# Interface mutations in a minibinder against formaldehyde-activating enzyme

The binder covers a surface of formaldehyde-activating enzyme made of two helical stretches and neighbouring loops, largely nonpolar but interspersed with polar side chains and exposed backbone groups. All structures and binding outcomes here are computational predictions, not measurements.

Target sequence: MEMYIGEGFAGNGVNASHINIMIGPRNGVVGQAFSSSLASPSQGHCPFMVVIKPNVPAKPMTLYVNKAEISGELHGNSTWGASQAAIAKAVTEALLSGTLPAEAEDEWCIVTANWVNPSCNNIDEVYHNNYLACTQAIQAAMEKLPTRHQLTEALPQLGNPFYTPKA

Starting binder, 66 residues: DEELHRYLLAIAKRYDSLSDLLEYVARVYAAAVEKIGGSWKDQKKVSQLANRIVSDWLEYQRRKRR

Computed backbone of the complex, before any changes:
Amino acid sequence: MEMYIGEGFAGNGVNASHINIMIGPRNGVVGQAFSSSLASPSQGHCPFMVVIKPNVPAKPMTLYVNKAEISGELHGNSTWGASQAAIAKAVTEALLSGTLPAEAEDEWCIVTANWVNPSCNNIDEVYHNNYLACTQAIQAAMEKLPTRHQLTEALPQLGNPFYTPKA
Amino acid sequence: DEELHRYLLAIAKRYDSLSDLLEYVARVYAAAVEKIGGSWKDQKKVSQLANRIVSDWLEYQRRKRR
Repeated sequence: MEMYIGEGFAGNGVNASHINIMIGPRNGVVGQAFSSSLASPSQGHCPFMVVIKPNVPAKPMTLYVNKAEISGELHGNSTWGASQAAIAKAVTEALLSGTLPAEAEDEWCIVTANWVNPSCNNIDEVYHNNYLACTQAIQAAMEKLPTRHQLTEALPQLGNPFYTPKA
Repeated sequence: DEELHRYLLAIAKRYDSLSDLLEYVARVYAAAVEKIGGSWKDQKKVSQLANRIVSDWLEYQRRKRR
């Protein structure tokens, strides 16, 4: 069963966005992840289905999984309001543009794991950053990024925040 | 609401496939969001109902030994 995995980042500081995404058929591993995440949420978390607007569910059906426990009203509105709207827009555009194949509309589902900083202070920036990050994540998933060329270019600069190899 | 949960679960049990169940839940959830409106806290309660329906359906299917 196919599973497409992507990651996206946008913005800096407390209004930045980090999104992990899983895309694939409902009758495969992504559907299993979708249903188990919905049915068995982590303590303090409540994953929710994404709607475009009231009474109009997103297609492909999309689960929003919050990485940060909700802390206060602005964080709640930034998560359930701004970030959800951003995901809804990115997913809908990907379907309509053909980034997602036509069969995805009714046969696939999407699981998104989304970071909205509890210290966020600009709901419109959260919306914009989450939209850019989600669009990036979907594209990365469907294109199976990184490419071999990107890996080759990155190897000489290998490292992470905790360790930088010596030459 | 326990009465609403029992009603929605009874309908959900008519579906034998995960895909059909999730389609039903997505439609019910989207409609409920329209009717509830309000704050994210109110919508969280609707999502918790959806979560519970899916959880109970999975358990029901496991007991049917499909």

Binder helix 2 runs past target Arg26, Phe34, Met61 and the loop from Met49 to Pro57. Helix 3 meets target Ser35, Leu38 and Ala39 and extends to Trp80. All mutations are in the binder, and each round is built on, and compared with, the current lead.

## Round 1: asparagine 51 to serine

This mutation comes out ahead of the starting design in the prediction and is kept. Asn51 rests against target Leu38, while Ser51 retains that contact and adds a hydrogen bond to its backbone. The shorter side chain probably places its polar group better against the target's main chain. Elsewhere, binder Tyr29 gains a hydrogen bond to the target Met49 backbone, and binder Ser19 loses one to target Arg26.

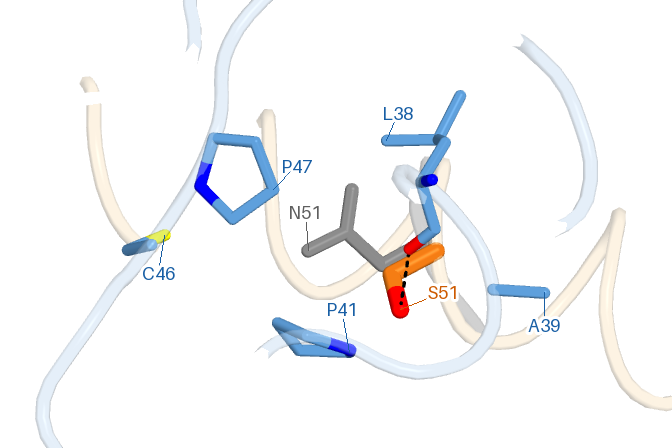
Asparagine 51 to serine, with the old side chain gray, the new one orange, and target residues including Leu38 and Pro41 blue. Only one of the repeated predictions is pictured each time, with dashes for its possible hydrogen bonds; the description keeps to bonds found in a majority of the models.

## Round 2: glutamate 23 to tyrosine, glutamate 34 to tyrosine, valine 54 to serine

The variant falls far behind in the prediction. It has no reliable placement, so only the old contacts offer clues. Glu23 forms a salt bridge with target Arg26, Glu34 hydrogen-bonds to target Asn55, and Val54 sits against target Ser35, Leu38 and Ala39. Losing either the charge pair or the nonpolar packing could contribute.

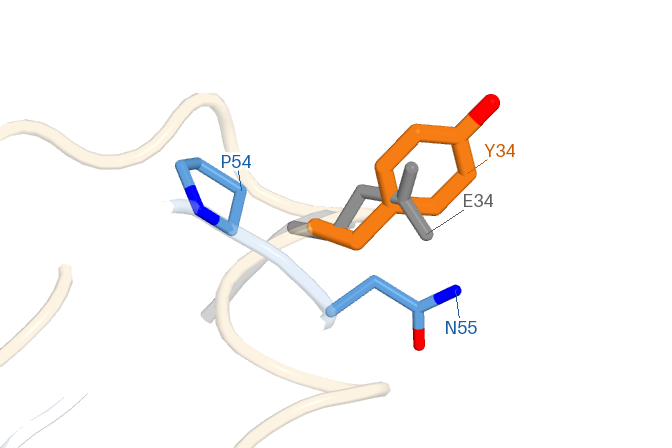
Glutamate 34 to tyrosine, beside target Pro54 and Asn55.

## Round 3: serine 17 to aspartate, alanine 32 to glycine, serine 55 to arginine

The prediction puts this combination ahead, and all three mutations join the current lead. Asp17, in a binder loop, only grazes target Asn27, and position 32 has no persistent contact before or after. Arg55 touches target Ala39, as the serine does. These contacts do not explain the gain.

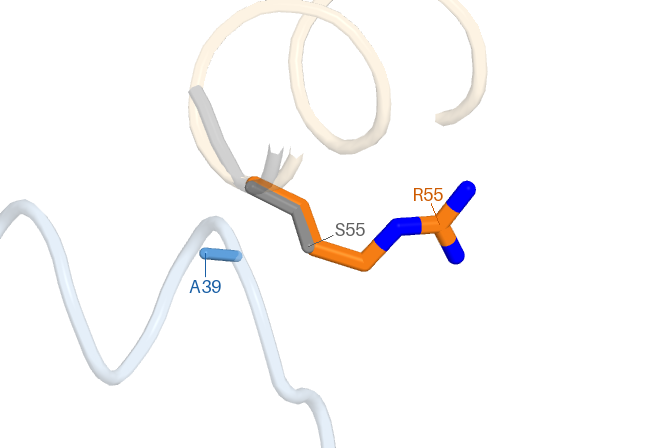
Serine 55 to arginine, beside target Ala39.

## Round 4: tyrosine 29 to phenylalanine, glutamine 43 to lysine, lysine 44 to glycine

This set comes out behind in the prediction. Lacking a hydroxyl, Phe29 cannot bond to the target Met49 backbone, and it trades contact with target Val51 for Leu38 and Phe48. Lys43 still meets target Trp80, but Gly44 gives up packing against target Cys46 and Trp80. Glycine may also destabilize helix 3.

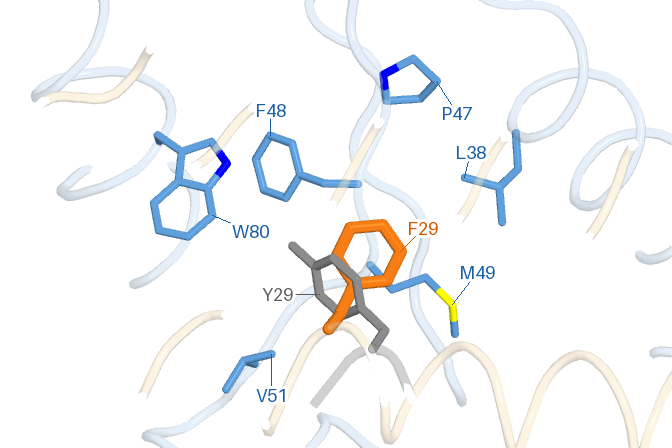
Tyrosine 29 to phenylalanine, among target Leu38, Phe48, Met49 and Val51.

## Round 5: tyrosine 29 to glutamine, glutamate 34 to lysine, lysine 44 to glutamate

The current lead stays ahead of this variant in the prediction. Gln29 preserves the bond to the target Met49 backbone but loses the ring's contact with target Val51. Lys34 drops the hydrogen bond to target Asn55, whereas Glu44 keeps the lysine's partners. Binder Ser47 also loses its bond to the target Pro47 backbone, so several small losses may add up.

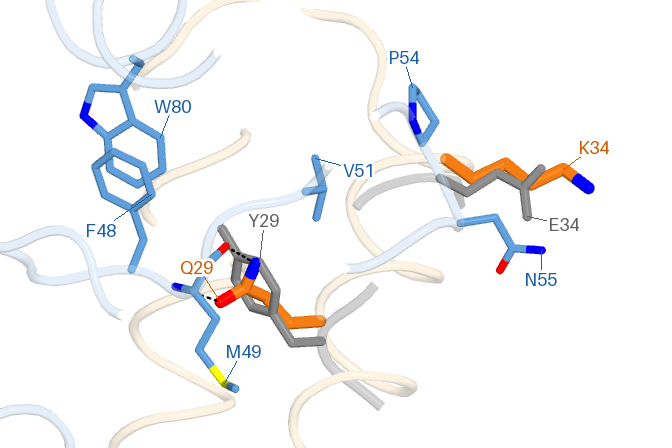
Tyrosine 29 to glutamine and glutamate 34 to lysine, near target Met49, Val51, Pro54 and Asn55.

## Round 6: leucine 22 to valine, alanine 26 to phenylalanine, arginine 55 to glutamate

Together these land far behind in the prediction. Val22 still touches target Phe34 and Met61, Glu55 still meets target Ala39, and Phe26 reaches beyond target Met49 to Pro57 and Met61. Binder Val54, however, leaves target Ser35. A bulky ring beside a shortened residue may shift how the helices sit.

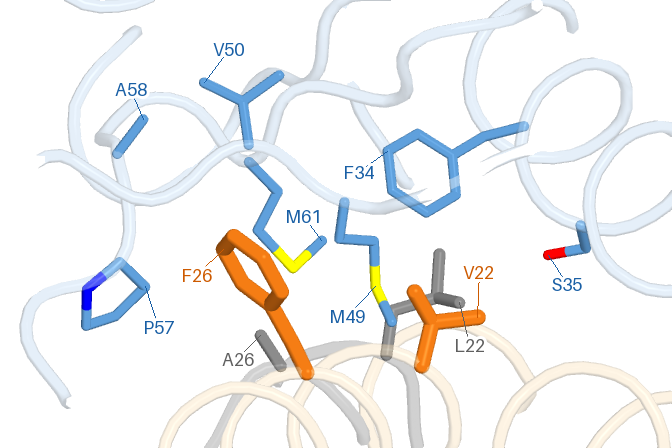
Alanine 26 to phenylalanine and leucine 22 to valine, near target Phe34, Met49, Pro57 and Met61.

## Round 7: alanine 30 to serine, lysine 44 to methionine, serine 47 to methionine

In the prediction, this design trails the current lead. Positions 30 and 44 keep their contacts. Met47 spreads over target Leu38, Cys46, Phe48 and Met49 but forfeits the serine's bond to the target Pro47 backbone, and binder Tyr29 loses its bond to target Met49. The added nonpolar contact apparently does not compensate.

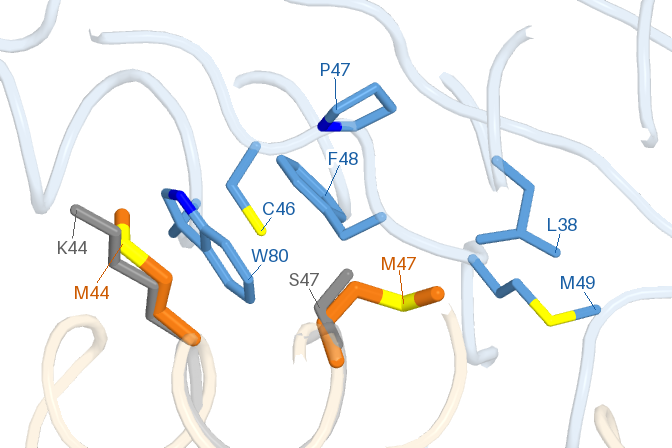
Serine 47 to methionine and lysine 44 to methionine, near target Cys46, Pro47, Phe48 and Trp80.

## Round 8: leucine 18 to asparagine, valine 33 to tyrosine, lysine 44 to tyrosine

The result is far behind in the prediction. Asn18 replaces packing against target Ser35 with a hydrogen bond. Tyr33 engages target Val51, Pro54 and Gln84, where valine only brushes Pro54, and Tyr44 keeps the lysine's partners. Losing the leucine's packing, along with binder Ser47's bond to target Pro47, may outweigh the additions.

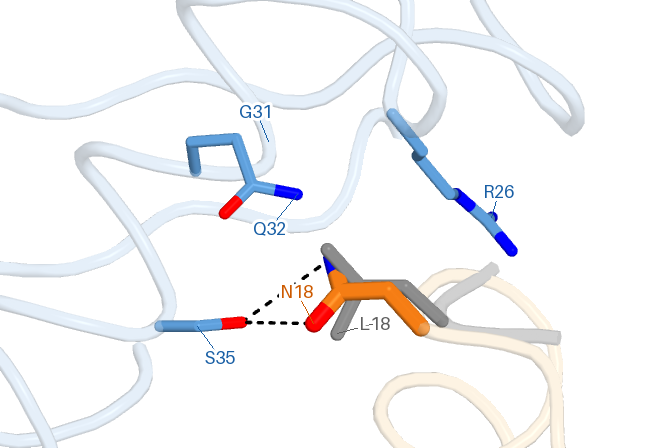
Leucine 18 to asparagine, near target Gly31, Gln32 and Ser35.

## Round 9: leucine 18 to tyrosine, alanine 30 to serine, leucine 58 to methionine

The prediction places this variant far behind. Tyr18 keeps target Ser35 and adds Gln32, Ser30 preserves the main-chain bond to target Asn55, and position 58 remains marginal. No lost contact explains the drop, although the larger, more polar residues at 18 and 30 may fit less well.

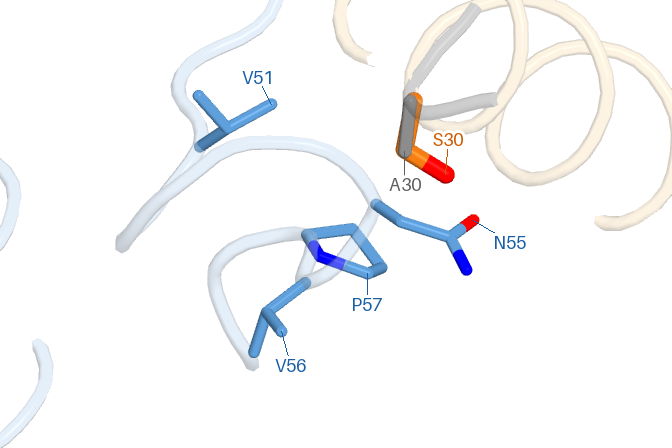
Alanine 30 to serine, near target Val51, Asn55 and Pro57.

## Round 10: serine 19 to histidine, leucine 22 to valine, alanine 26 to isoleucine

This combination finishes far behind in the prediction. His19 hydrogen-bonds to target Asn27 and the Arg26 backbone, Val22 retains the leucine's partners, and Ile26 adds target Pro57 and Met61. As in round 6, binder Val54 loses target Ser35. The repetition suggests that pairing Val22 with a large residue at 26 unseats the binder, though neither change is isolated.

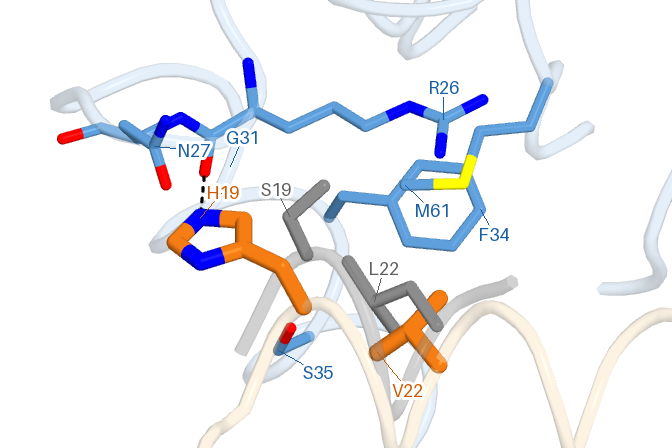
Leucine 22 to valine and serine 19 to histidine, near target Arg26, Asn27, Phe34 and Met61.

## Round 11: leucine 22 to isoleucine, tryptophan 40 to valine, valine 54 to leucine

These mutations leave the design far behind in the prediction, without a dependable binding arrangement. In the current lead, Trp40 spans target Ile70, Gly76 and Trp80, a surface that valine is probably too small to cover. The altered shapes at 22 and 54 could also matter, since staying hydrophobic does not ensure a fit.

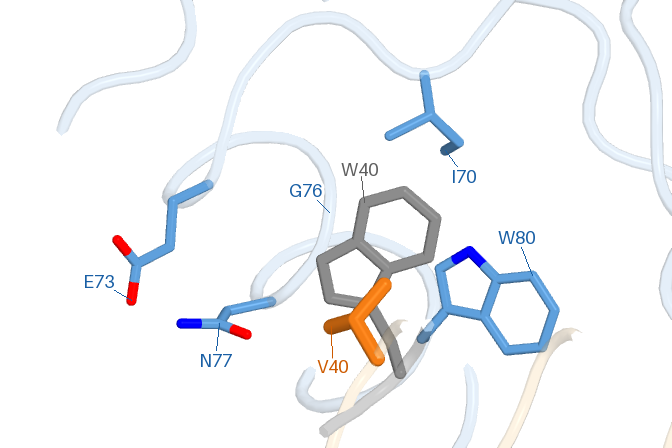
Tryptophan 40 to valine, near target Ile70, Gly76, Asn77 and Trp80.

## Round 12: aspartate 17 to arginine, lysine 44 to arginine, arginine 55 to glutamate

Here the variant comes out behind in the prediction. Arg17 loses a faint contact with target Asn27, positions 44 and 55 keep their partners, and binder Ala26 leaves target Met49. The two charge reversals may contribute, but the contacts identify no clear cause.

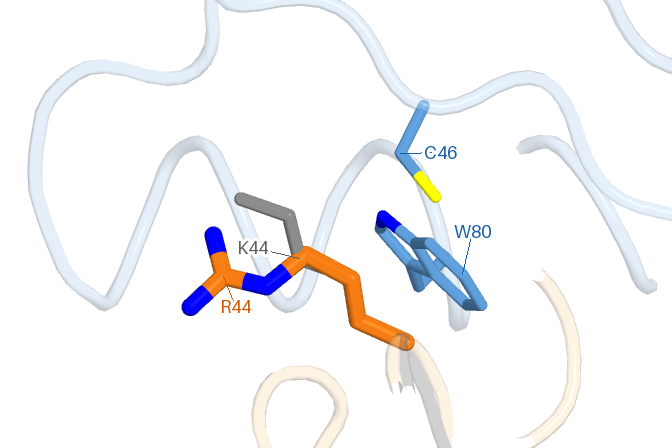
Lysine 44 to arginine, beside target Cys46 and Trp80.

## Round 13: leucine 18 to aspartate, serine 47 to valine, serine 51 to tryptophan

The design drops far behind in the prediction and cannot be placed with confidence. The mutations remove both hydroxyls that bond to the backbone of target Pro47 and Leu38. Tryptophan probably also crowds this close approach, while aspartate puts a charge where leucine lies against target Ser35.

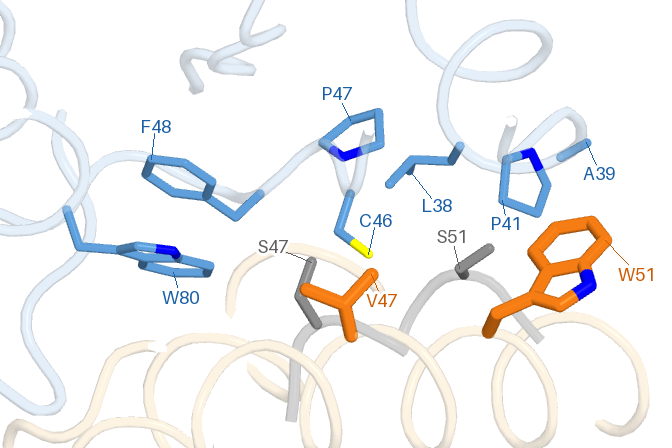
Serine 51 to tryptophan and serine 47 to valine, near target Leu38, Pro41, Pro47 and Phe48.

## Round 14: leucine 22 to arginine

This mutation alone sends the design far behind in the prediction, with no trustworthy bound structure. Leu22 nestles against target Phe34 and Met61. Arginine would bring a long, charged side chain into this nonpolar patch, and the cost of burying it is a likely explanation.

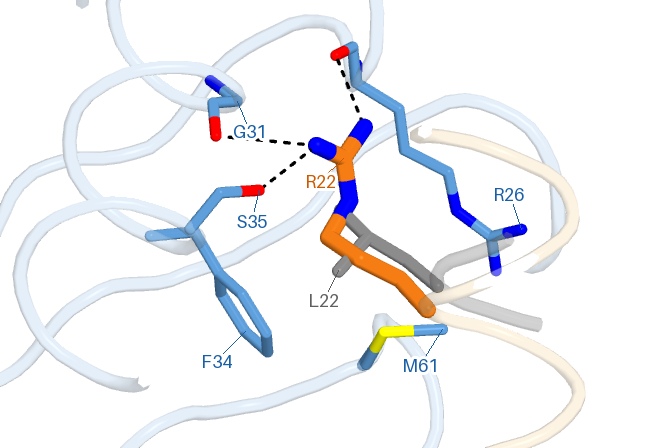
Leucine 22 to arginine, near target Arg26, Phe34 and Met61.

## Round 15: histidine 5 to phenylalanine, lysine 44 to glutamate, alanine 50 to valine

This set moves ahead in the prediction and becomes the current lead. Val50 reaches target Leu38, where alanine has no persistent contact, and binder Ser51 shifts its packing to target Pro41 while keeping its hydrogen bond. Phe5, in helix 1, stays off the interface, and Glu44 retains target Cys46 and Trp80. The valine's packing is a plausible, though not isolated, source of the gain. Binder Tyr29 loses its bond to target Met49, suggesting that this bond is dispensable.

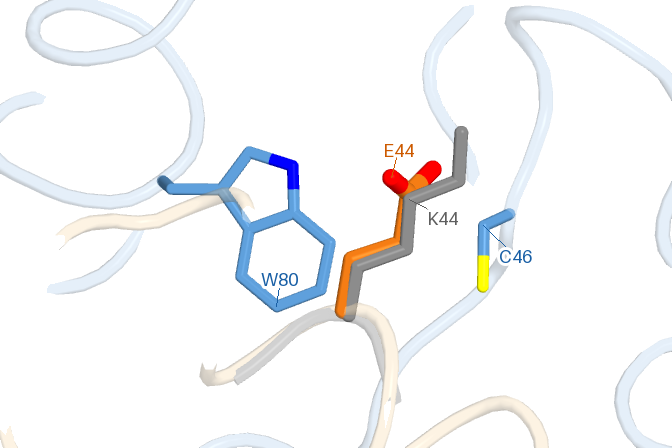
Lysine 44 to glutamate, beside target Cys46 and Trp80.

## Round 16: glutamate 3 to alanine, arginine 27 to aspartate, glutamine 43 to methionine

The prediction ranks this variant behind the current lead. Position 3 stays off the interface, and Met43 meets target Trp80 as glutamine does. Arg27 leans on target Pro57, which the short aspartate scarcely reaches, so reduced packing there may be responsible.

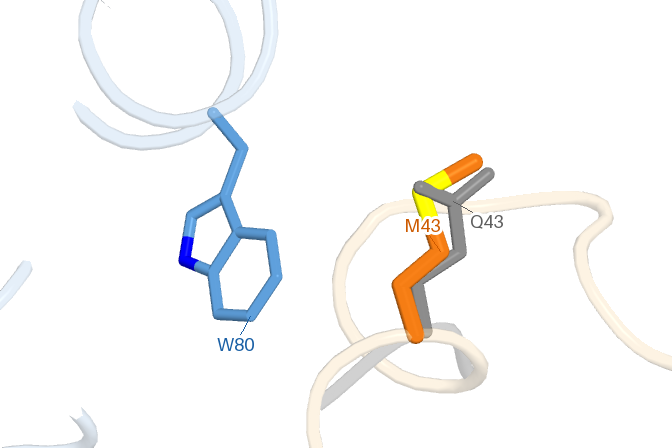
Glutamine 43 to methionine, beside target Trp80.

## Round 17: lysine 41 to asparagine, serine 51 to tyrosine, leucine 58 to serine

These changes come out far behind in the prediction. Asn41 loses the salt bridge to target Glu73, Tyr51 touches target Leu38 and Pro41 without the backbone bond, and Ser58 no longer reaches target Ser35. Binder Leu18 also leaves that serine, and binder Ser19 loses its bond to target Arg26. The cost is probably shared.

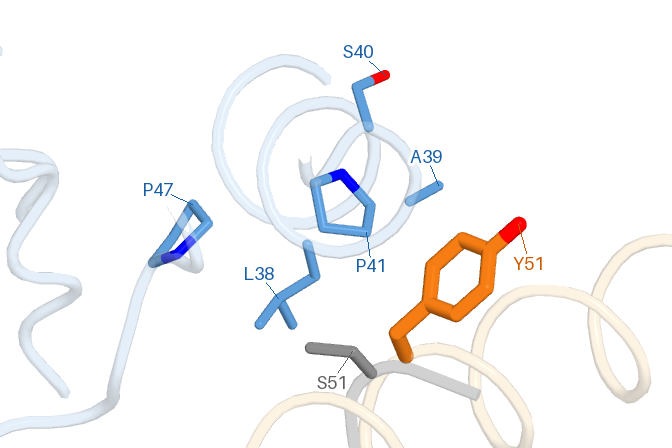
Serine 51 to tyrosine, near target Leu38, Ala39 and Pro41.

## Round 18: glutamate 34 to aspartate

This mutation comes out about level in the prediction and is not kept. Asp34 contacts target Pro54 and Asn55 just as glutamate does, suggesting that the length of the acidic side chain matters little here.

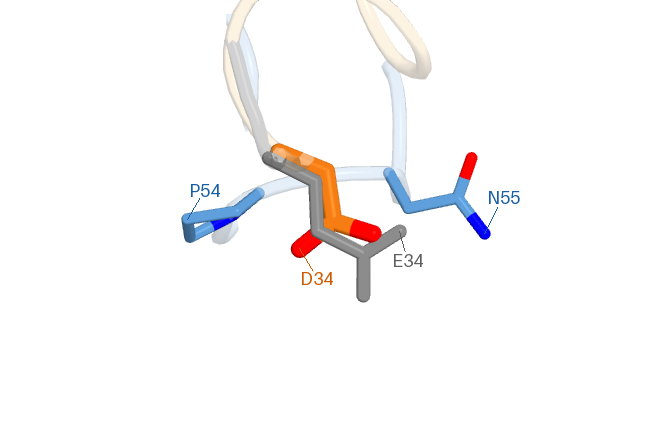
Glutamate 34 to aspartate, beside target Pro54 and Asn55.

## The final design

The best design is that of round 15, far ahead of the start in predicted binding. It carries Ser51 from round 1; Asp17, Gly32 and Arg55 from round 3; and Phe5, Glu44 and Val50 from round 15. Its interface is modelled with confidence.

Final sequence: DEELFRYLLAIAKRYDDLSDLLEYVARVYAAGVEKIGGSWKDQEKVSQLVSRIVRDWLEYQRRKRR

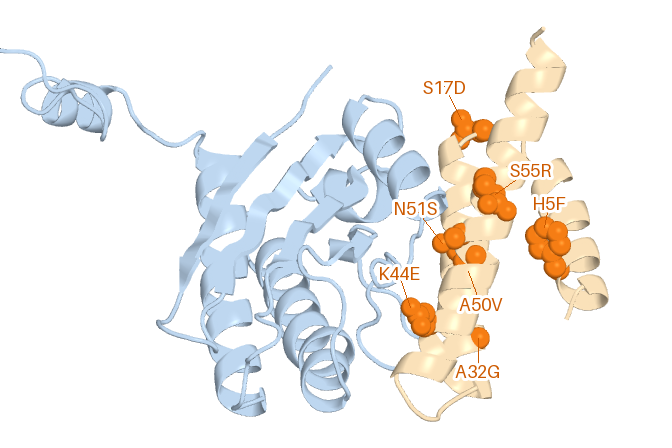
The final complex, with the target pale blue, the binder pale orange and side chains that differ from the start as orange spheres.

## What this target wants from a binder

The predictions favor closely fitted nonpolar side chains alongside small polar ones that reach the target's backbone. Single mutations give the firmest evidence: leucine is preferred to arginine at binder position 22, against target Phe34 and Met61, and serine to asparagine at 51, against the target Leu38 backbone.

The remaining preferences are inferred from grouped mutations. On binder helix 2, the predictions favor Leu18, small alanines at 26 and 30, and Tyr29 against target Met49 and Val51. On helix 3, they favor a broad Trp40 beside target Trp80, Ser47 bonded to the target Pro47 backbone, and valines at 50 and 54 over target Leu38. Binder Glu23 and Lys41 supply complementary charges for target Arg26 and Glu73, respectively.

Designs fare worse in the predictions when they put arginine at 22, enlarge 26, 47 or 51, or shrink Trp40. Additional contacts alone are a poor guide, because several bulkier side chains touch more of the target in designs that still fall behind.